An arginine projects from a helix of our target, an Arf-GAP domain-containing protein from Protostomia. It sits at the edge of a site that combines a hydrophobic helical face with an acidic loop, and our binder is a nanobody modelled against that surface. Every structure and outcome here is computed, so statements about binding describe a predicted interface that no experiment has checked.

The target sequence: MSSRSERDKAKQLQEKCQSVLNALLRDEDNKYCVDCDSKGPRWASWNIGVFLCIRCAGIHRNLGVHISKVKSVNLDSWTPEQVVSLQQMGNSS

The starting nanobody, numbered sequentially along its chain: QVQLVESGGGLVQVGGSLRLSCVVSGSVSIVVLLGWYRQAPGKRREMVADIFRKGITIYAGSVKGRFTISRDNAKKTSYLQMNNVKPEDTGVYYCRLFTENDYWGQGTQVTVSS

Predicted starting complex, target first:
Amino acid sequence: MSSRSERDKAKQLQEKCQSVLNALLRDEDNKYCVDCDSKGPRWASWNIGVFLCIRCAGIHRNLGVHISKVKSVNLDSWTPEQVVSLQQMGNSS
Amino acid sequence: QVQLVESGGGLVQVGGSLRLSCVVSGSVSIVVLLGWYRQAPGKRREMVADIFRKGITIYAGSVKGRFTISRDNAKKTSYLQMNNVKPEDTGVYYCRLFTENDYWGQGTQVTVSS
Repeated sequence: MSSRSERDKAKQLQEKCQSVLNALLRDEDNKYCVDCDSKGPRWASWNIGVFLCIRCAGIHRNLGVHISKVKSVNLDSWTPEQVVSLQQMGNSS
Repeated sequence: QVQLVESGGGLVQVGGSLRLSCVVSGSVSIVVLLGWYRQAPGKRREMVADIFRKGITIYAGSVKGRFTISRDNAKKTSYLQMNNVKPEDTGVYYCRLFTENDYWGQGTQVTVSS
């Protein structure tokens, strides 16, 4: 009914997505770029379930979205499906 | 300068097994992705399996559960274990190395016979 109520729920969902991403970054396994071990990665490939530094994120972009779907943790918006995929892809190997 | 050398191809009977190897030589600072692709006559080259540095793998649906990719980072080598092979697995198998550049091997023939 109210588009304001729908916008409020969408905002809460985006905040939950960001909270999950921030929690994932606090995990010791995610403190270093998966490809080069650079400290403090702030990019992720959400279909692969890994965190990346900006250099390796650039390499992944050149691979193509059919292989690696890269987003900035801090600068891009995330959907719940992308966050769930990021959480679960390492477990589904 | 950078070379990929595939080995292990050949003739294999339906239901059998074959192990492919790919050795990367030369100077490469970052190895992001090692993979195996294949091309059957009259078809486009398709992804079979990819493996990232930490061992995370991606498989084509048609080979999942039958093929296993692995890598030895110290030896800069990838392996493709092909089990329970089918006639549709016949083709030329190419090793791929992806980093800041994209490198391919010359290919090794796998032929599945009944």

That arginine is the target's Arg55, and it begins in a salt bridge with the binder's Glu100 in CDR3. The binder's Phe52, in CDR2, rests against the target's Ile48, His60 and Leu63, while its Arg53 reaches the loop carrying Asp35 and Asp37. Each step makes replacements in the nanobody and is compared with the parent sequence, the best design so far.

## Step 1: I56L and F98Q

I56L in CDR2 and F98Q in CDR3 give a large predicted gain and become part of the parent sequence. Leucine keeps isoleucine's contact with the target's Ile48. Phe98 lay across the target's Ile59, Asn62 and Leu63, whereas glutamine meets only Leu63. A smaller, polar side chain may fit this spot more easily, though the contacts alone do not explain the gain.

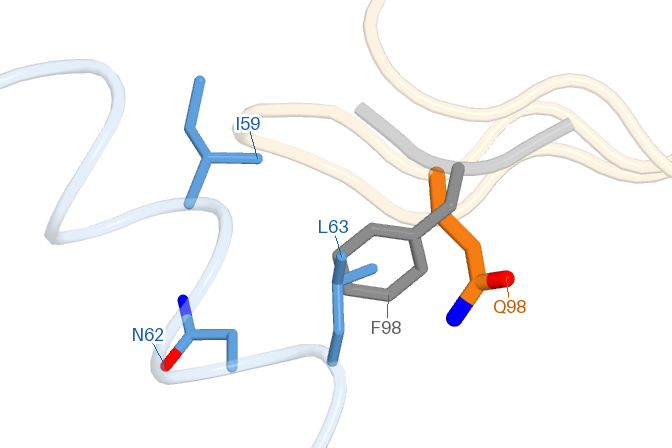
F98Q beside the target's Ile59, Asn62 and Leu63, with the old side chain gray, the new one orange and target residues blue. Here and below, any dashes link polar atoms that lie close in one sampled model; the text follows the consensus of the predictions, so the two can differ.

## Step 2: V32T and R53Y

With V32T in CDR1 and R53Y in CDR2, the design ranks far lower, and no reliable complex is predicted. In the parent sequence, Val32 touches the target's Asp35 and Ile59. Arg53 hydrogen-bonds to the backbone of the target's Val34 and Asp35 and forms a salt bridge with Asp37. Tyrosine removes that charge and threonine adds polarity beside Ile59, so either could be responsible.

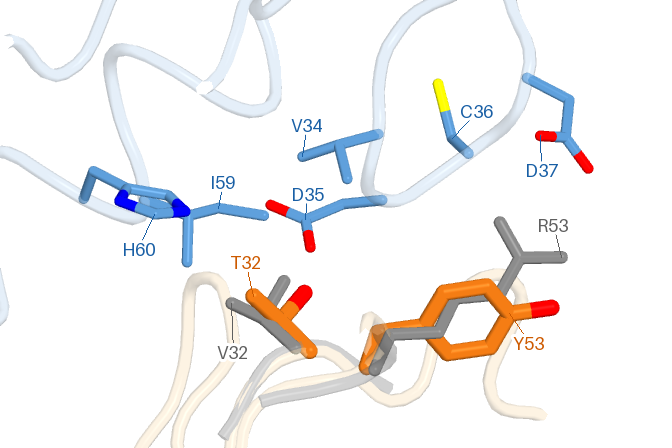
R53Y and V32T laid onto the parent pose, near the target's Asp35, Asp37 and Ile59.

## Step 3: S29N and R53G

S29N in CDR1 with R53G is far inferior by the score, and the placement becomes uncertain. The binder's Ser29 was hydrogen-bonded to the target's Arg55, a bond the longer asparagine may not reproduce. Glycine leaves no side chain to reach the acidic loop.

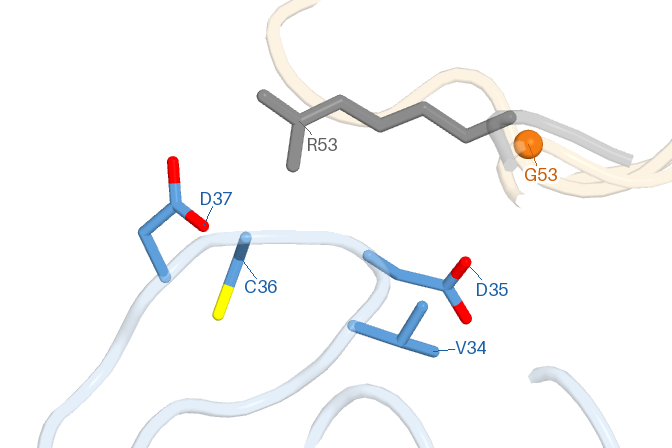
R53G beside the target's Val34, Asp35, Cys36 and Asp37.

## Step 4: S29N and F52Y

Pairing S29N with F52Y in CDR2 brings a large predicted loss, again without a trustworthy pose. Phe52 sat among the target's Ile48, His60, Leu63 and Ile67, mostly nonpolar neighbors that may have no place for tyrosine's hydroxyl. Because S29N also appears in the previous loss, we cannot single out the ring.

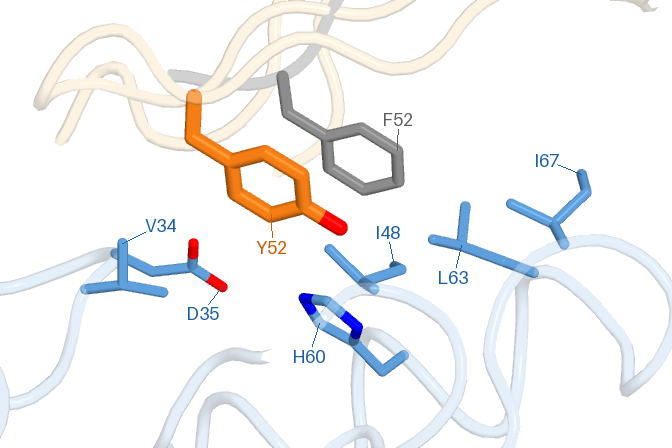
F52Y among the target's Ile48, His60, Leu63 and Ile67.

## Step 5: V32L and R53F

Predicted binding is sharply reduced by V32L and R53F, and the model cannot settle on a complex. Leucine changes the size and branching of the binder residue beside the target's Asp35 and Ile59. Phenylalanine offers the acidic loop neither arginine's charge nor its hydrogen bond donors.

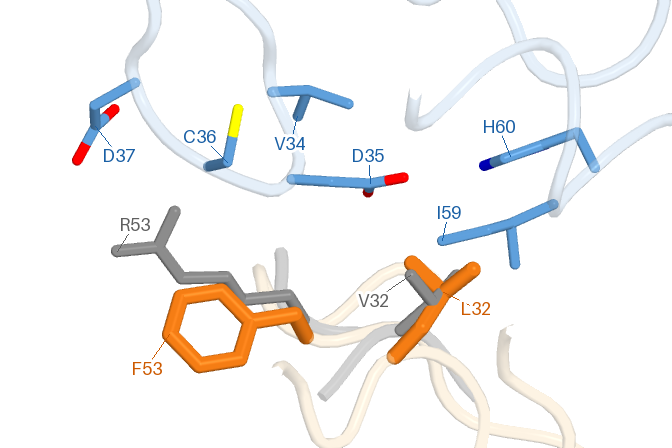
V32L and R53F near the target's Asp35, Asp37, Ile59 and His60.

## Step 6: V32I and I58R

V32I with I58R in CDR2 leaves predicted binding essentially unchanged, so the parent sequence stays. Ile32 retains the target's Asp35 and Ile59 and adds His60. Arg58 lies against the target's Ile67, which Ile58 only grazed, and the binder's Leu33 now reaches it too. More contact does not necessarily mean a better rank.

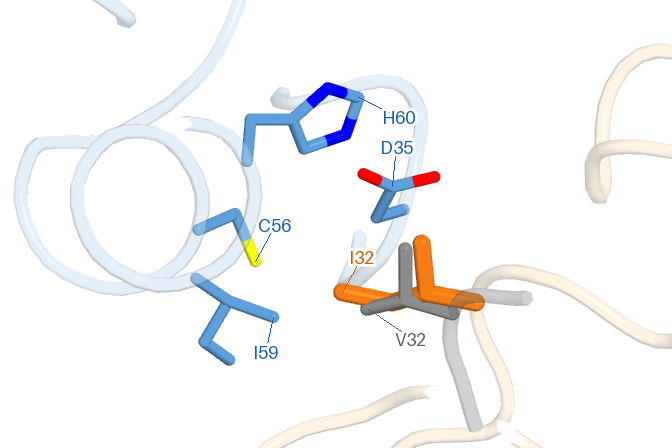
V32I beside the target's Asp35, Cys56, Ile59 and His60.

## Step 7: R53K and K54R

Exchanging the basic residues of CDR2, R53K and K54R, ranks about level with the parent sequence and is not kept. Lys53 still hydrogen-bonds to the target's Asp35 backbone, but loses the bonds to Val34 and Asp37. Arg54 keeps lysine's contact with the target's Val34, adds Val50, and hydrogen-bonds to the backbone of Gly49 and Gly90. The binder's Ser29 releases the target's Arg55. These gains and losses may cancel.

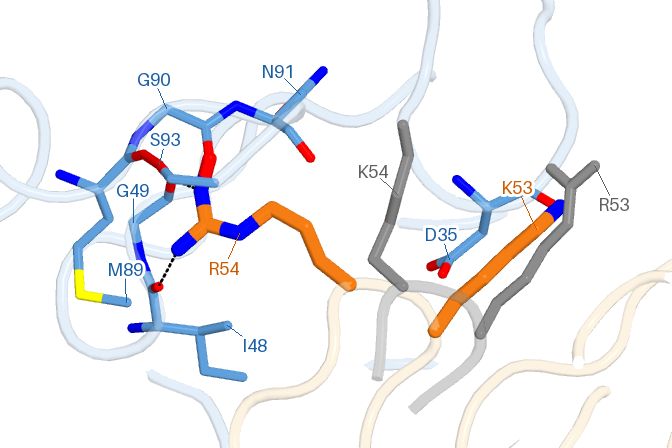
K54R and R53K near the target's Asp35, Gly49 and Gly90.

## Step 8: I30V and I58R

I30V in CDR1 together with I58R is superior by the score, and both are carried forward. Ile30 touched the target's Cys36, Arg55, Cys56 and Ile59, while the shorter valine sits against Asp35 and Cys36 in the loop. Arg58 again meets the target's Ile67, presumably through its aliphatic stem. Since I58R brought no net gain alongside V32I, valine may be helping, but neither replacement is tested alone.

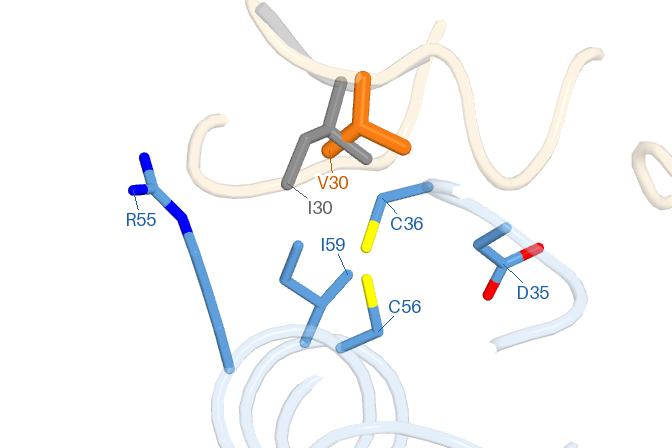
I30V between the target's Asp35 and Cys36 and its Arg55, Cys56 and Ile59.

## Step 9: L56Q and R58Y

A large predicted loss follows L56Q and R58Y. Gln56 still touches the target's Ile48, as leucine did. Tyr58, however, gives up arginine's contact with the target's Ile67 and only brushes Ile48. That lost packing is a plausible cause, although glutamine may also match Ile48 poorly.

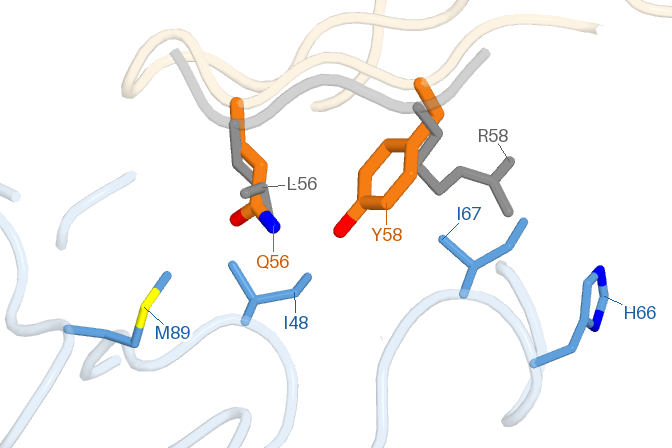
L56Q and R58Y near the target's Ile48, His66, Ile67 and Met89.

## Step 10: R53L and K54T

The variant with R53L and K54T ranks much lower and has no dependable pose. Arg53 bonded to the acidic loop, and Lys54 leaned on the target's Val34. Both replacements are shorter and uncharged, which probably leaves CDR2 less able to hold that loop.

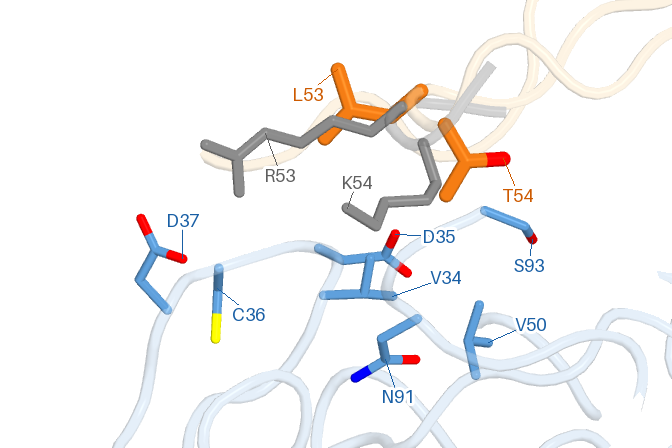
K54T and R53L beside the target's Val34, Asp35, Asp37 and Val50.

## Step 11: V32I and Q98F

V32I with Q98F greatly reduces predicted binding. Ile32 again adds the target's His60, and the restored Phe98 regains Ile59 and Asn62 alongside Leu63. Read with steps 1 and 6, this suggests that the ring is the liability, perhaps by crowding the helix despite its wider contact.

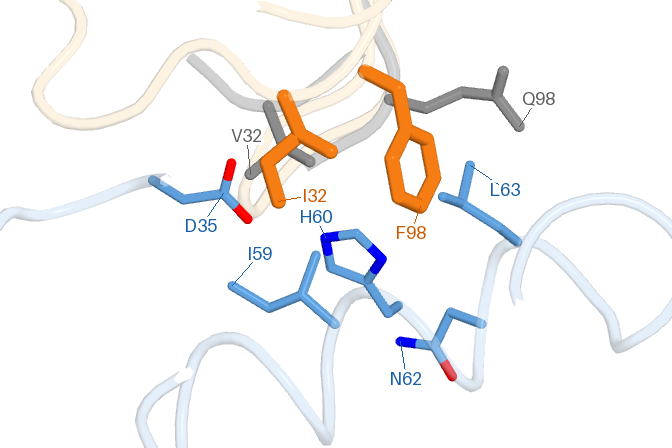
V32I and Q98F against the target's Ile59, His60, Asn62 and Leu63.

## Step 12: V32A and L56R

V32A and L56R prove far inferior by the score, with the binding geometry unresolved. Alanine would leave less side chain against the target's Asp35 and Ile59. Arginine would bring a charge to the hydrophobic Ile48, where the binder had leucine. We cannot separate these effects.

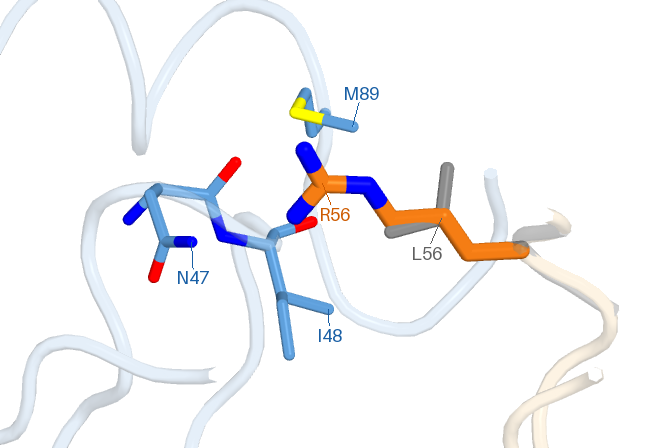
L56R laid onto the parent pose, beside the target's Asn47, Ile48 and Met89.

## Step 13: Q98W and E100W

Putting Q98W and E100W into CDR3 produces a large predicted loss and no credible complex. Gln98 touched the target's Leu63, while Glu100 paired with Arg55 and rested on Ile59. Tryptophan cannot make that salt bridge, and the added bulk may be too much for this helix.

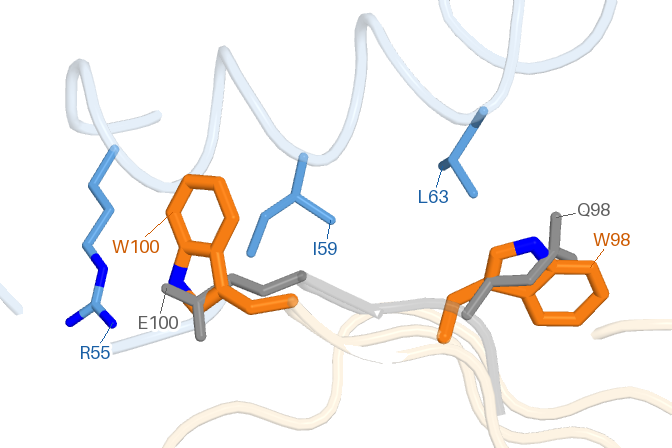
E100W and Q98W near the target's Arg55, Ile59 and Leu63.

## Step 14: L56F and T99E

L56F with T99E in CDR3 ranks lower. Phe56 keeps the target's Ile48 and extends to Met89, while the binder's residue 99 only skims the target's Ile59 before and after. These contacts offer no clear reason for the loss.

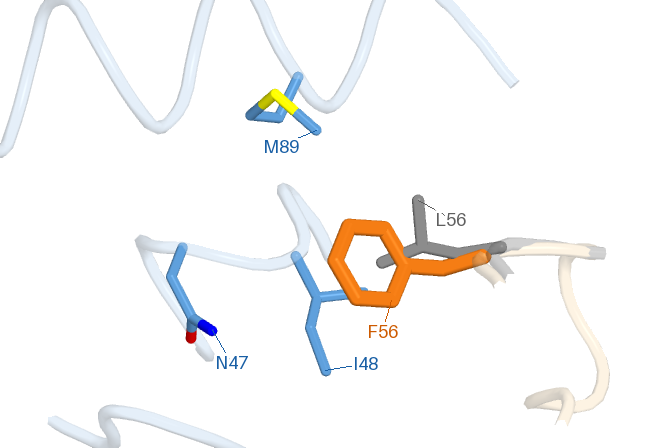
L56F beside the target's Asn47, Ile48 and Met89.

## Step 15: R53K and L56H

Predicted binding is improved by R53K and L56H, and this becomes the parent sequence. Lys53 keeps its contact and backbone hydrogen bond with the target's Asp35, giving up the bonds to Val34 and Asp37. His56 takes over leucine's place against the target's Ile48. The contacts do not account for the gain, but the Asp37 salt bridge appears dispensable.

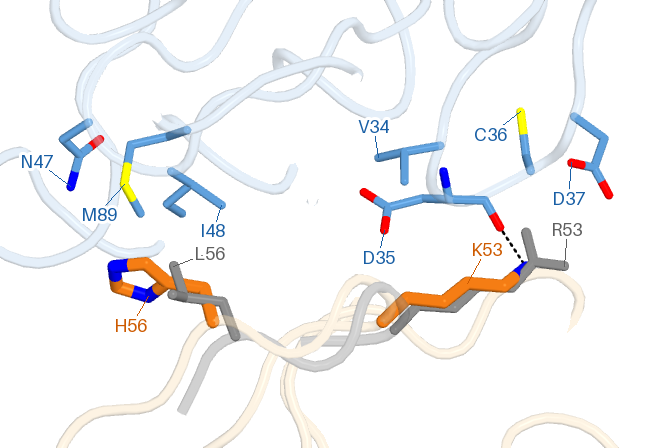
R53K and L56H near the target's Val34, Asp35, Asp37 and Ile48.

## Step 16: K53P and E100S

With K53P and E100S, the rank falls steeply and the pose becomes unreliable. Proline cannot donate lysine's hydrogen bond to the target's Asp35 and may distort CDR2. Serine cannot replace glutamate's salt bridge to the target's Arg55. Charge pairing is removed on both sides of the site at once.

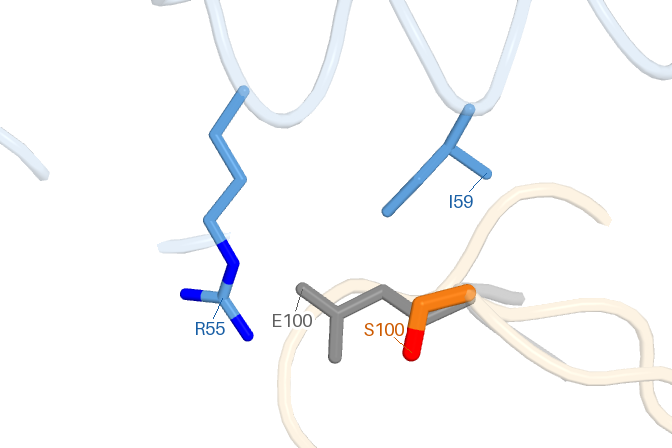
E100S laid onto the parent pose, beside the target's Arg55 and Ile59.

## Step 17: V32I and K53R

V32I and K53R together are inferior by the score. Ile32 keeps the target's Asp35 and Ile59 but trades His60, which valine touches in this parent, for Cys56. Arg53 recovers the bonds to the target's Val34 backbone and Asp37. Even so there is a predicted loss, which could stem from either replacement.

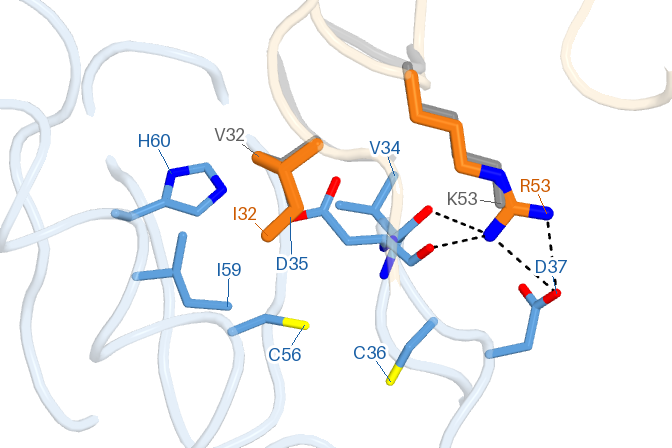
V32I and K53R near the target's Asp35, Asp37, Cys56, Ile59 and His60.

## What this target wants

The best design comes from step 15. It carries I30V, R53K, I56H, I58R and F98Q, ranks far higher than the start, and has a confidently predicted interface.

Its sequence: QVQLVESGGGLVQVGGSLRLSCVVSGSVSVVVLLGWYRQAPGKRREMVADIFKKGHTRYAGSVKGRFTISRDNAKKTSYLQMNNVKPEDTGVYYCRLQTENDYWGQGTQVTVSS

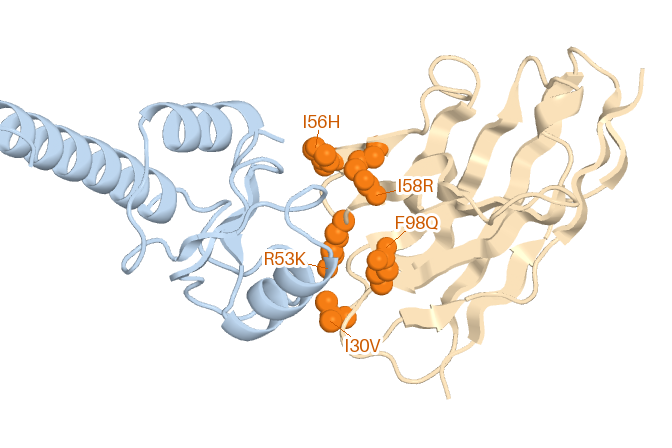
The whole final complex, with the target pale blue, the binder pale orange and side chains that differ from the start as orange spheres.

Because replacements always come in pairs, each preference is an inference. At the target's acidic loop, the predictions favor lysine or arginine at binder position 53, hydrogen-bonded to the Asp35 backbone, with another basic residue at 54 against Val34. Beside the target's Arg55, they favor keeping the binder's Glu100 for a salt bridge and Ser29 for a hydrogen bond.

For the hydrophobic surface, the predictions favor the binder's Phe52 among the target's Ile48, His60, Leu63 and Ile67, with compact valines at binder positions 30 and 32 by Cys36 and Ile59. Histidine or leucine at binder position 56 suits the target's Ile48, arginine at 58 suits Ile67, and glutamine at 98 suits Leu63.

They argue against an uncharged residue at binder position 53 or 100, a large aromatic at 98, and enlarging side chains simply to touch more of the target.